# A nanobody against Lachnospiraceae acylphosphatase

The starting design is a nanobody (VHH) that sits against strands and a neighboring helix of an acylphosphatase from Lachnospiraceae. All structures and changes in binding described here are computed, not measured.

Target sequence: MANRKLIRQHMKITGRVQGVGFRYRARYAASNLGVTGWVKNEWDGSVALEAQGTIDQIDQMLKLINQSPYIQITWIDRKEVEISTCDTDFHIR

Starting design: QLQLVESGGGLVQAGGSMRLSCAASRNIAGLTLGWHRQAPGKQRELVAKIYRGITSYADSVKGRFTISRDNTKNTVYLQMNSLKVEDTAVYYCAALNPSTLDYYWGQGTQVTVSS

Folding the sequences together gives this model.
């Protein structure tokens, strides 16, 4: 029951995450899972990922991204943020 | 499943040094290890992290703090030099398994820097 609650998380993801197809895999994973939000490369080499869905959907999205042999996530900073009622898709920024 | 226990905190005068240790209950070789801190009334912040031989530090501690690990002892360390009153906080050890994305946190150890 608690796992069905809609949440939104802002994540800062570090590791080998830029220039390795991370954003495209994130969009693909989000589409498959019904997760909305956005993904963006940051100037410091990290990826910002904002995802809205159930905690299980968001965790599975991260696991799908992490299946790439070219991506290596070494740290994730996660914060819950306010849900967006306007989100209908997942965008690369 | 993985337990992390910090030690080595206490009271130290400004300008002094202190070494924190974090003992893990099992093998840490493939994990990312890190130290966070939380001062009273402040948000918890990442201080340092290490994955294999690659380290990263918060700007506020660069040049003063050093993270290291001893995989044979399943222990991660934070050497803190040139301590400032602003470094006063509870320090937490943390671990991430990059393969599973499981996170683990220690209980914390108090570091108090007096002027």
């Amino acid at each position: 029951m608690a796992n069905r609650k809609l949440i939104r998380q802002h994540m800062k993801i570090t590791g080998r995450v830029q220039g390795v197809g991370f954003r495209y895999r994130a969009r693909y994973a989000a589409s498959n899972l019904g997760v909305t939000g956005w993904v963006k490369n940051e100037w410091d080499g990290s990826v910002a990922l904002e995802a809205q869905g159930t905690i299980d959907q968001i965790d599975q999205m991260l696991k799908l991204i992490n299946q790439s042999p070219y991506i290596q996530i070494t740290w994730i900073d996660r914060k819950e943020v306010e849900i967006s009622t306007c989100d209908t898709d997942f965008h690369i920024r | 499943q993985l337990q992390l226990v910090e030690s080595g905190g206490g009271l130290v005068q400004a300008g002094g040094s202190m070494r924190l240790s974090c003992a893990a209950s099992r093998n840490i070789a493939g994990l990312t290890l890190g130290w966070h801190r939380q001062a009273p009334g402040k948000q918890r912040e990442l201080v340092a992290k290490i994955y294999r031989g690659i380290t990263s530090y918060a700007d506020s501690v660069k040049g003063r703090f050093t993270i290291s690990r001893d995989n044979t002892k399943n222990t991660v360390y934070l050497q803190m030099n040139s301590l400032k009153v602003e470094d006063t906080a509870v320090y937490y050890c943390a671990a991430l398994n990059p393969s599973t994305l499981d996170y683990y946190w220690g209980q914390g150890t108090q570091v108090t820097v007096s002027s």

Numbering is sequential along each chain and follows no antibody scheme. Substitutions always refer to the binder.

The interface centers on target W75, which is surrounded by binder T32 in CDR1, H36 in the framework, K49 in CDR2, and A94, L96 and Y103 in CDR3. Binder T32 and Y103 hydrogen-bond to the target backbone on either side of it, at T74 and I76. Binder Y51 lies against the same strand, while P98 and L101 reach the target helix.

## Around the helix and target W75

Round 1 applies G53T/S99A to the starting design. Binder G53 has no stable target contact, and S99 only grazes target N66. The variant is predicted to bind better and becomes the working design. The new residues touch the target no more than the old ones, so their contacts do not explain the gain.

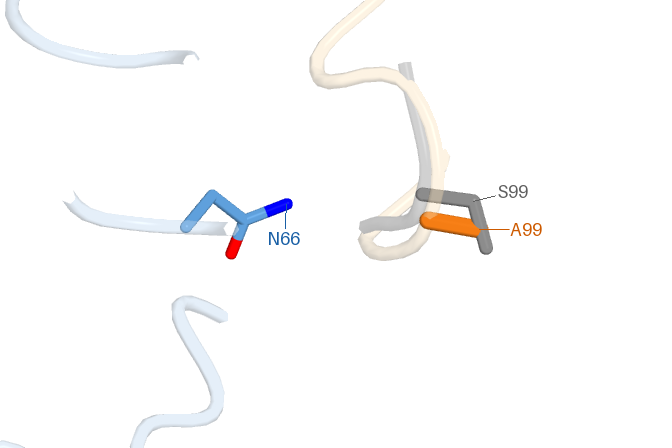
S99A beside target N66, with the old side chain in gray, the new one in orange and the target in blue. Only one of the repeated predictions is pictured each time, with dashes for its possible hydrogen bonds; the text follows the consensus of the predictions, so the two can differ.

Round 2 tries G34K/L101D. Binder G34 brushes target W75, while L101 rests on target L62, N66 and I73. Predicted binding is far weaker, and the pair is dropped. No reliable pose emerges, possibly because both substitutions bring charge to largely nonpolar surfaces.

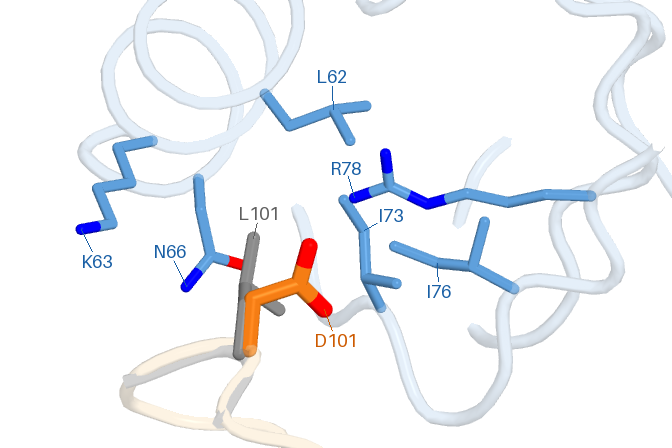
L101D overlaid on the earlier pose, near target L62, N66 and I73.

Round 3 is Y51F/L101F/Y103F. Binder Y51 hydrogen-bonds to target Q72, Y103 bonds to the backbone of target I76, and L101 meets the helix. This variant is predicted to bind far worse. Its placement is uncertain, but lost hydroxyls or crowding at the helix could be responsible.

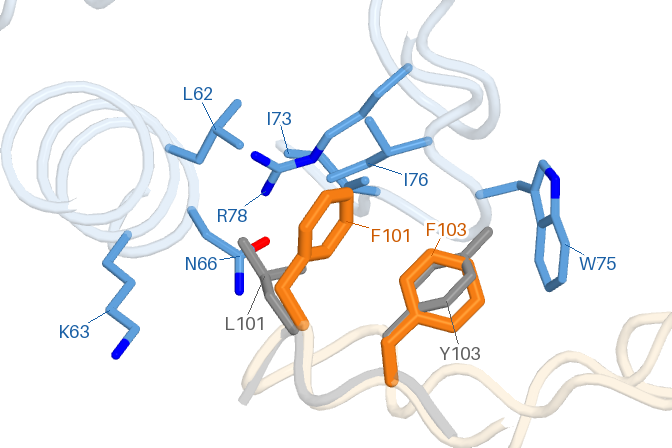
L101F/Y103F overlaid on the earlier pose, near target L62, N66, W75 and I76.

In round 4, G34Y/K49F/Y103F changes three neighbors of target W75, of which binder K49 and Y103 also hydrogen-bond to target T14 and I76. Predicted binding is much weaker, with no clear pose. Phenylalanine side chains can make neither bond, and tyrosine may not fit in place of glycine.

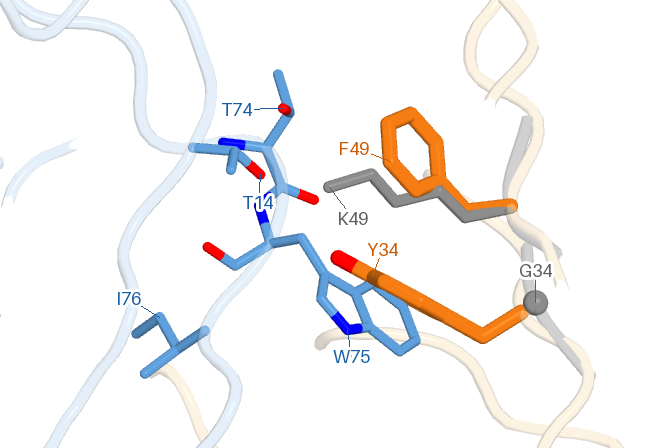
G34Y/K49F overlaid on the earlier pose, near target T14 and W75.

Round 5, A94G/L101V, trims binder A94, which touches target W75, and L101, which touches target L62, N66 and I73. The result is far weaker predicted binding. The complex is poorly defined, though the shorter residues may leave gaps at both patches.

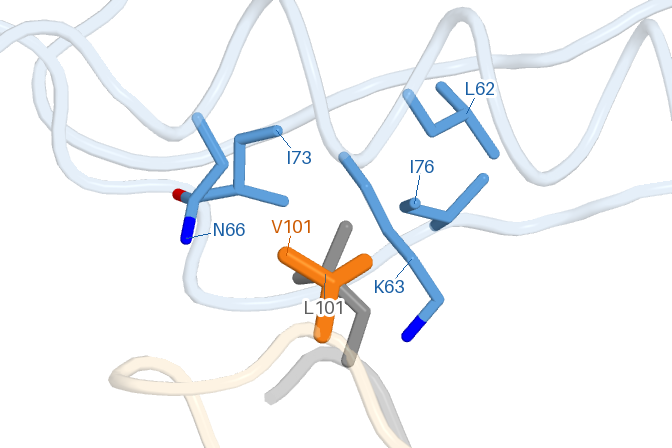
L101V with target L62, N66 and I73.

Round 6 combines G34L/L96T/L101S. Binder G34 borders target W75, L96 covers target T74 and W75, and L101 leans on the helix. The design is predicted to bind much worse and cannot be placed reliably. Trading two leucines for small polar residues probably removes useful hydrophobic surface.

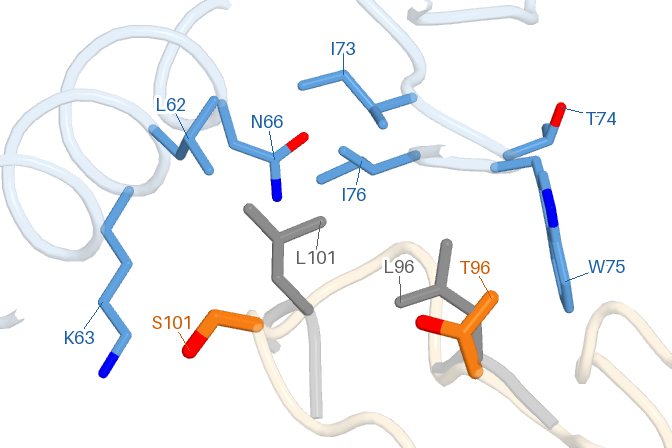
L96T/L101S overlaid on the earlier pose, near target L62, N66, T74 and W75.

## CDR3 across the strand and helix

Round 7 makes L96T/P98V/T100Y. Binder L96 lies on target T74 and W75, the P98 backbone hydrogen-bonds to target N66, and T100 skims target K63. Predicted binding is far weaker. There is no dependable pose to inspect, but losing proline may loosen the loop while threonine covers less of the strand.

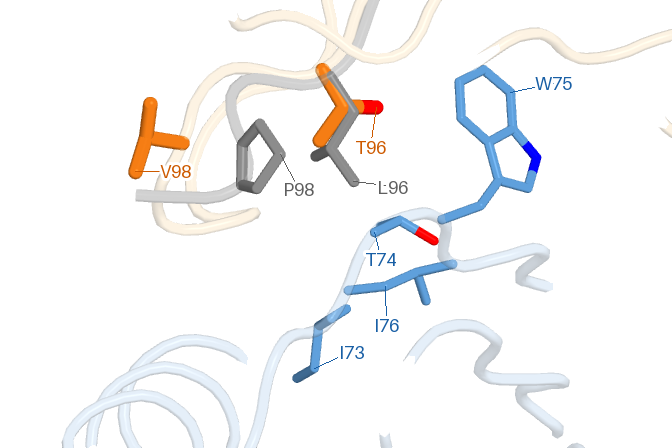
L96T/P98V overlaid on the earlier pose, along target I73 to I76.

Round 8 makes L96F/A99S. Binder L96 lies on target T74 and W75, and A99 lightly touches target N66. Predicted binding is stronger, and both substitutions enter the working design.

Binder F96 now spans target I73, T74, W75 and I76, and the restored S99 hydrogen-bonds through its backbone to target N66, although binder A94 loses its packing on target W75. The broad phenyl ring plausibly covers the strand better than leucine does, but its effect cannot be separated from the serine's.

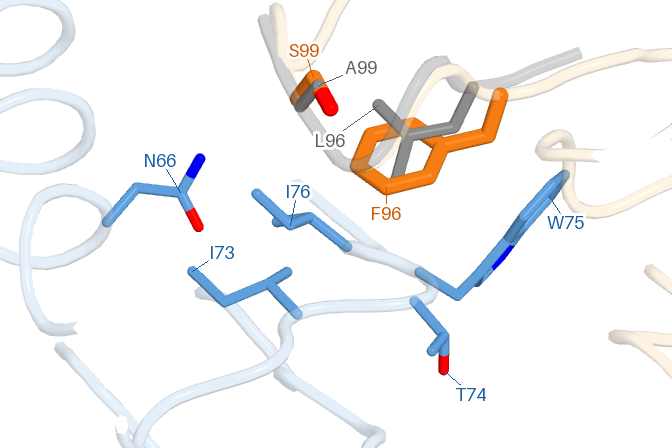
L96F/A99S with target N66 and I73 to I76.

Round 9 tests K49D/Y103D. Both original residues flank target W75, with binder K49 hydrogen-bonded to target T14 and Y103 to the backbone of target I76. The variant is predicted to bind far worse than the new working design, and its pose is unresolved. Aspartate is probably too short for these contacts and, when charged, cannot donate a side-chain hydrogen bond.

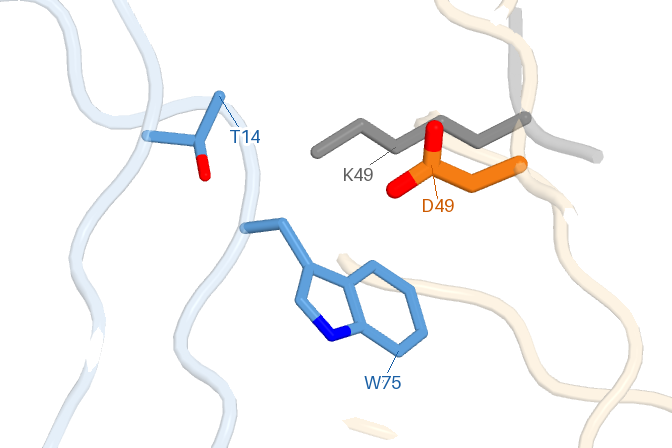
K49D with target T14 and W75.

With L101Y/Y103I, round 10 alters binder L101 at the helix and Y103 at target W75 and I76. Much weaker binding is predicted, without a trustworthy pose. Tyrosine may be too bulky beside the helix, and isoleucine has no polar group to offer the target backbone.

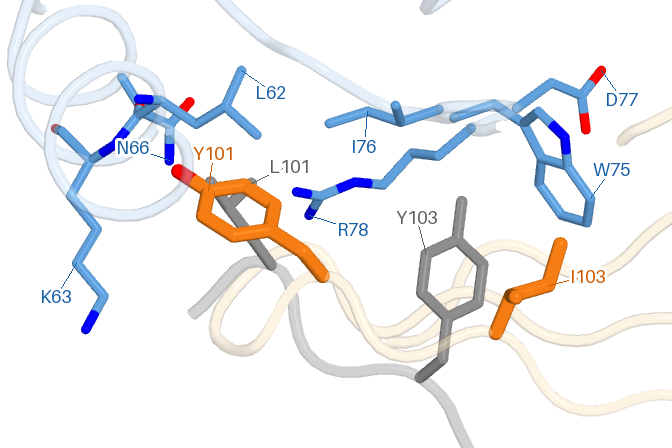
L101Y/Y103I with target L62, N66, W75 and I76.

## The strand from target Q72 to I76

Round 11 introduces F96A/Y103W. Binder F96 covers target I73 to I76, and Y103 touches target W75 while bonding to the I76 backbone. The pair is predicted to bind far worse. No convincing complex forms, perhaps because alanine uncovers the strand or tryptophan's hydrogen-bond donor is poorly placed.

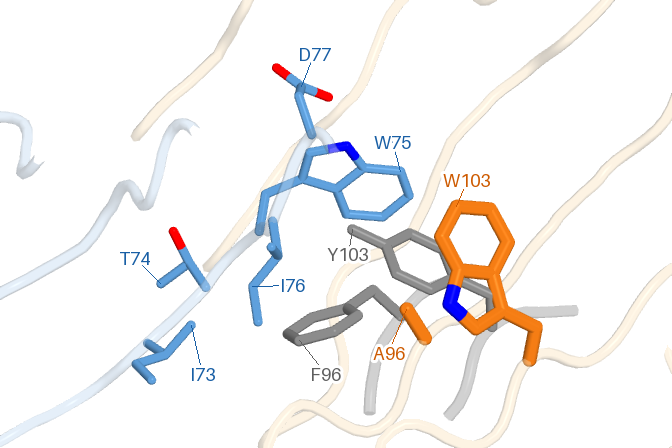
F96A/Y103W along target I73 to D77.

Round 12, K49I/F96I/Y103I, replaces three binder residues that lie against target W75. Predicted binding is much weaker, and the binder's position is uncertain. Hydrophobicity alone seems insufficient, since isoleucine supplies neither a flat ring nor the hydrogen bonds to target T14 and I76.

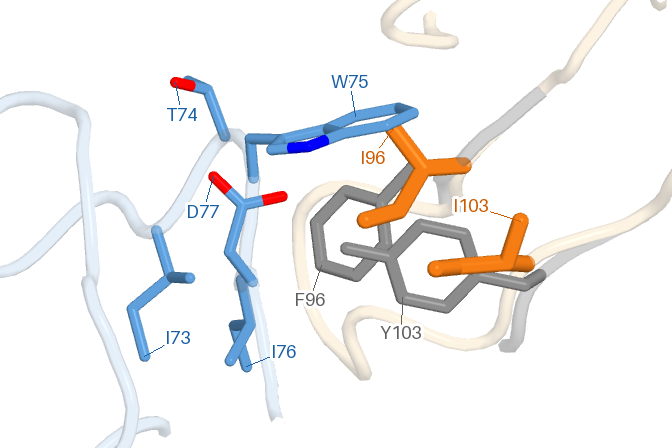
F96I/Y103I overlaid on the earlier pose, along target I73 to D77.

Round 13 tries T32N/F96W/Y103M. Binder T32 and Y103 bond to the target backbone at T74 and I76, and F96 covers that stretch. This design is predicted to bind far worse. It has no settled pose, but both backbone bonds may be disturbed, and tryptophan may be oversized.

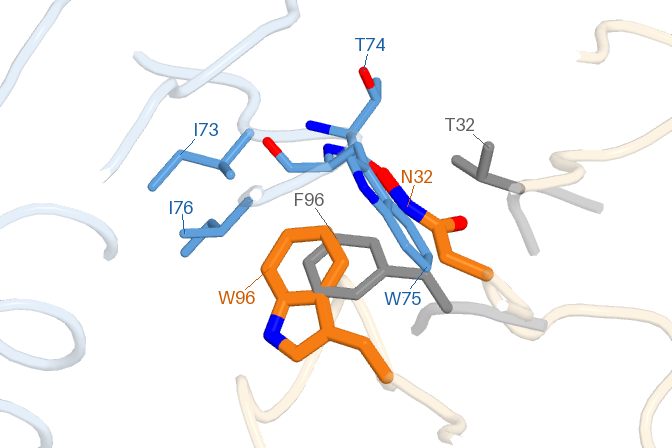
T32N/F96W along target I73 to I76.

Round 14 brings Y51Q/A94L/L101M. Binder Y51 contacts target Q72 and T74, A94 grazes target W75, and L101 sits against the helix. Predicted binding is far weaker. Without a credible pose the cause is unclear, though each substitution changes the shape presented to the target.

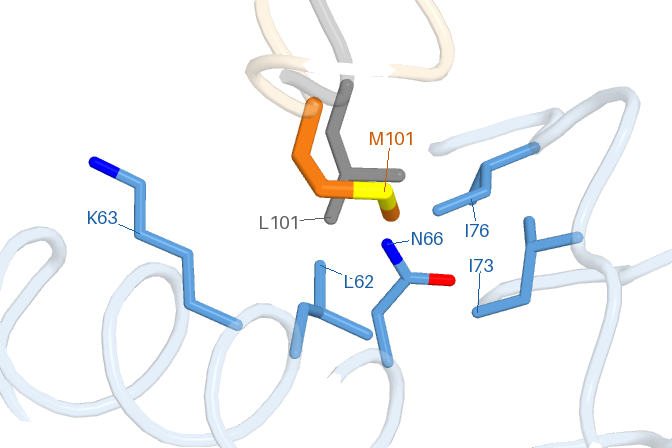
L101M with target L62, N66 and I73.

In round 15 the substitutions are K49F/Y51W/F96N. Binder K49 and Y51 hydrogen-bond to target T14 and Q72, and F96 lies along the strand. The variant is predicted to bind much worse, in no well-defined orientation. It may lose those bonds along with the phenyl ring's coverage of the strand.

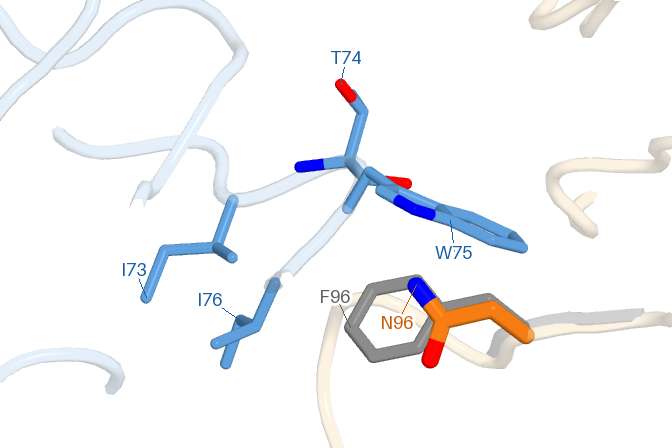
F96N overlaid on the earlier pose, along target I73 to I76.

Round 16 tests L33M/R52K/Y103Q. Binder L33 and R52 make no lasting target contact, while Y103 touches target W75 and bonds to the I76 backbone. The variant is predicted to bind better and becomes the working design.

Binder Q103 keeps both of tyrosine's contacts, suggesting that a hydrogen-bond donor with enough reach matters more here than a ring. Binder M33 and K52 still lack stable contacts. Around target W75, binder A94 and W105 gain packing while K49 and T32 lose it, and T32 now rests on target T74. This rearrangement may explain the gain, but no single substitution can be credited.

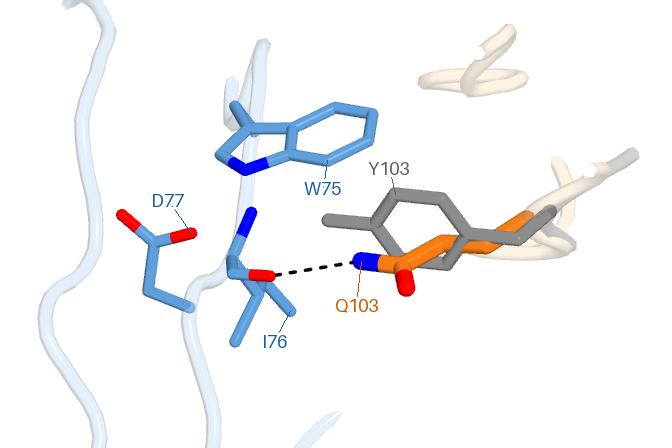
Y103Q with target W75, I76 and D77.

Round 17 applies A95V/F96M/L101F. Binder A95 skims target W75, F96 spans the strand, and L101 meets target L62, N66 and I73. Predicted binding is far weaker, with no reliable pose. All three positions stay hydrophobic, so shape is the likelier problem.

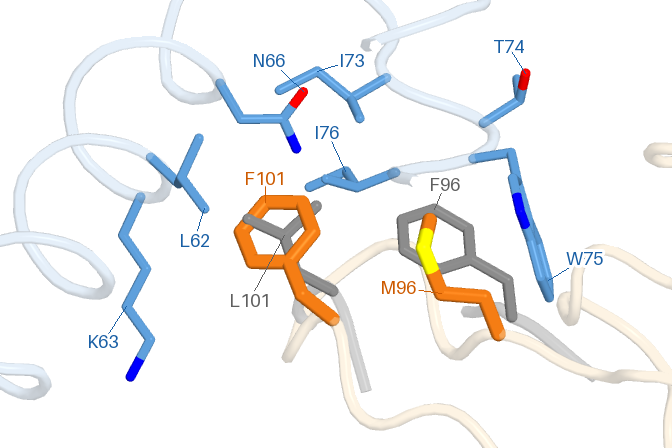
F96M/L101F with target L62, N66 and I73 to I76.

Round 18 is A94W/Q103V. Both original residues touch target W75, and binder Q103 also bonds to the backbone of target I76. The design is predicted to bind worse and is set aside. Both new side chains still contact target W75, but valine loses the backbone bond. Binder K49 trades its bond to target T14 for packing on W75, a contact that binder W105 loses. The missing hydrogen bonds are a plausible cause.

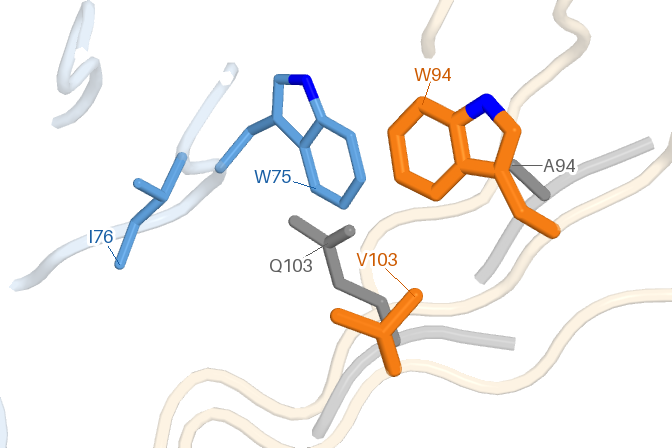
A94W/Q103V with target W75 and I76.

Round 19 tries Y51D/F96Y. Binder Y51 rests on target T74, and F96 on target I73 to I76. Much weaker binding is predicted, and the pose is uncertain. Aspartate removes an aromatic surface, and the added hydroxyl at binder position 96 may be costly to bury.

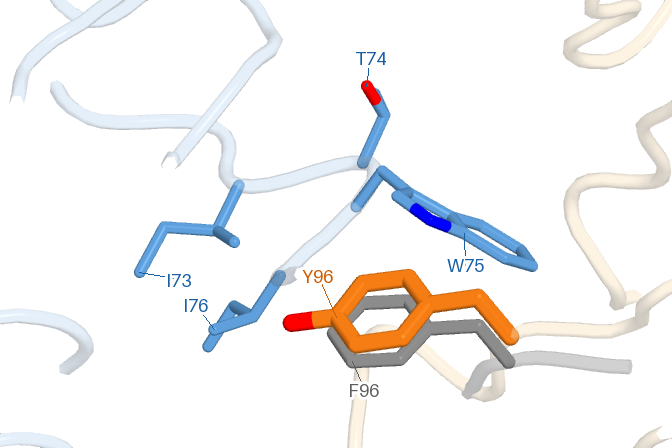
F96Y along target I73 to I76.

## The whole interface

The working design from round 16 ranks best overall. It differs from the start by L33M/R52K/G53T/L96F/Y103Q and is predicted to bind far better, with moderate confidence in the modeled interface.

Final design: QLQLVESGGGLVQAGGSMRLSCAASRNIAGLTMGWHRQAPGKQRELVAKIYKTITSYADSVKGRFTISRDNTKNTVYLQMNSLKVEDTAVYYCAAFNPSTLDQYWGQGTQVTVSS

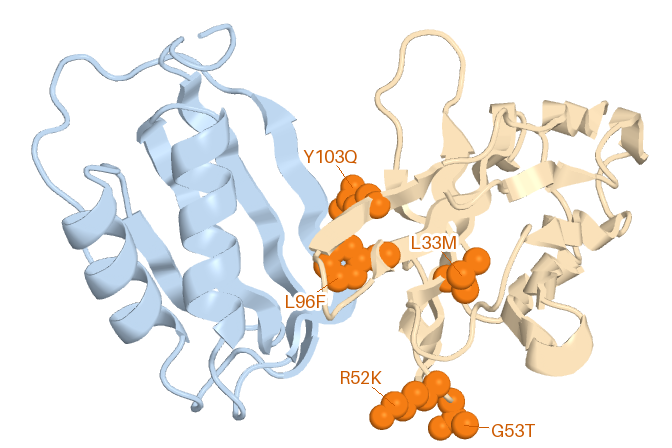
The final complex, with the target in pale blue, the binder in pale orange and side chains that differ from the start as orange spheres.

The predictions favor close packing around target W75 and its strand. Phenylalanine suits binder position 96, supported by binder H36, A94 and W105. They also favor hydrogen-bonding side chains around that patch: binder T32 to the backbone of target T74, binder K49 to target T14, and glutamine or tyrosine at binder position 103 to the backbone of target I76. Binder Y51 adds a ring against target T74. At the helix, the preferred designs keep binder L101 against target L62, N66 and I73, and the binder P98 backbone bonded to target N66.

The predictions disfavor aspartate at the contact positions tested, nonpolar replacements at binder positions 49 and 103, bulk at binder G34, and replacing binder Y51, F96 or L101, even with similar residues. These cautions all come from combined substitutions, so the cost of any one alone remains an inference.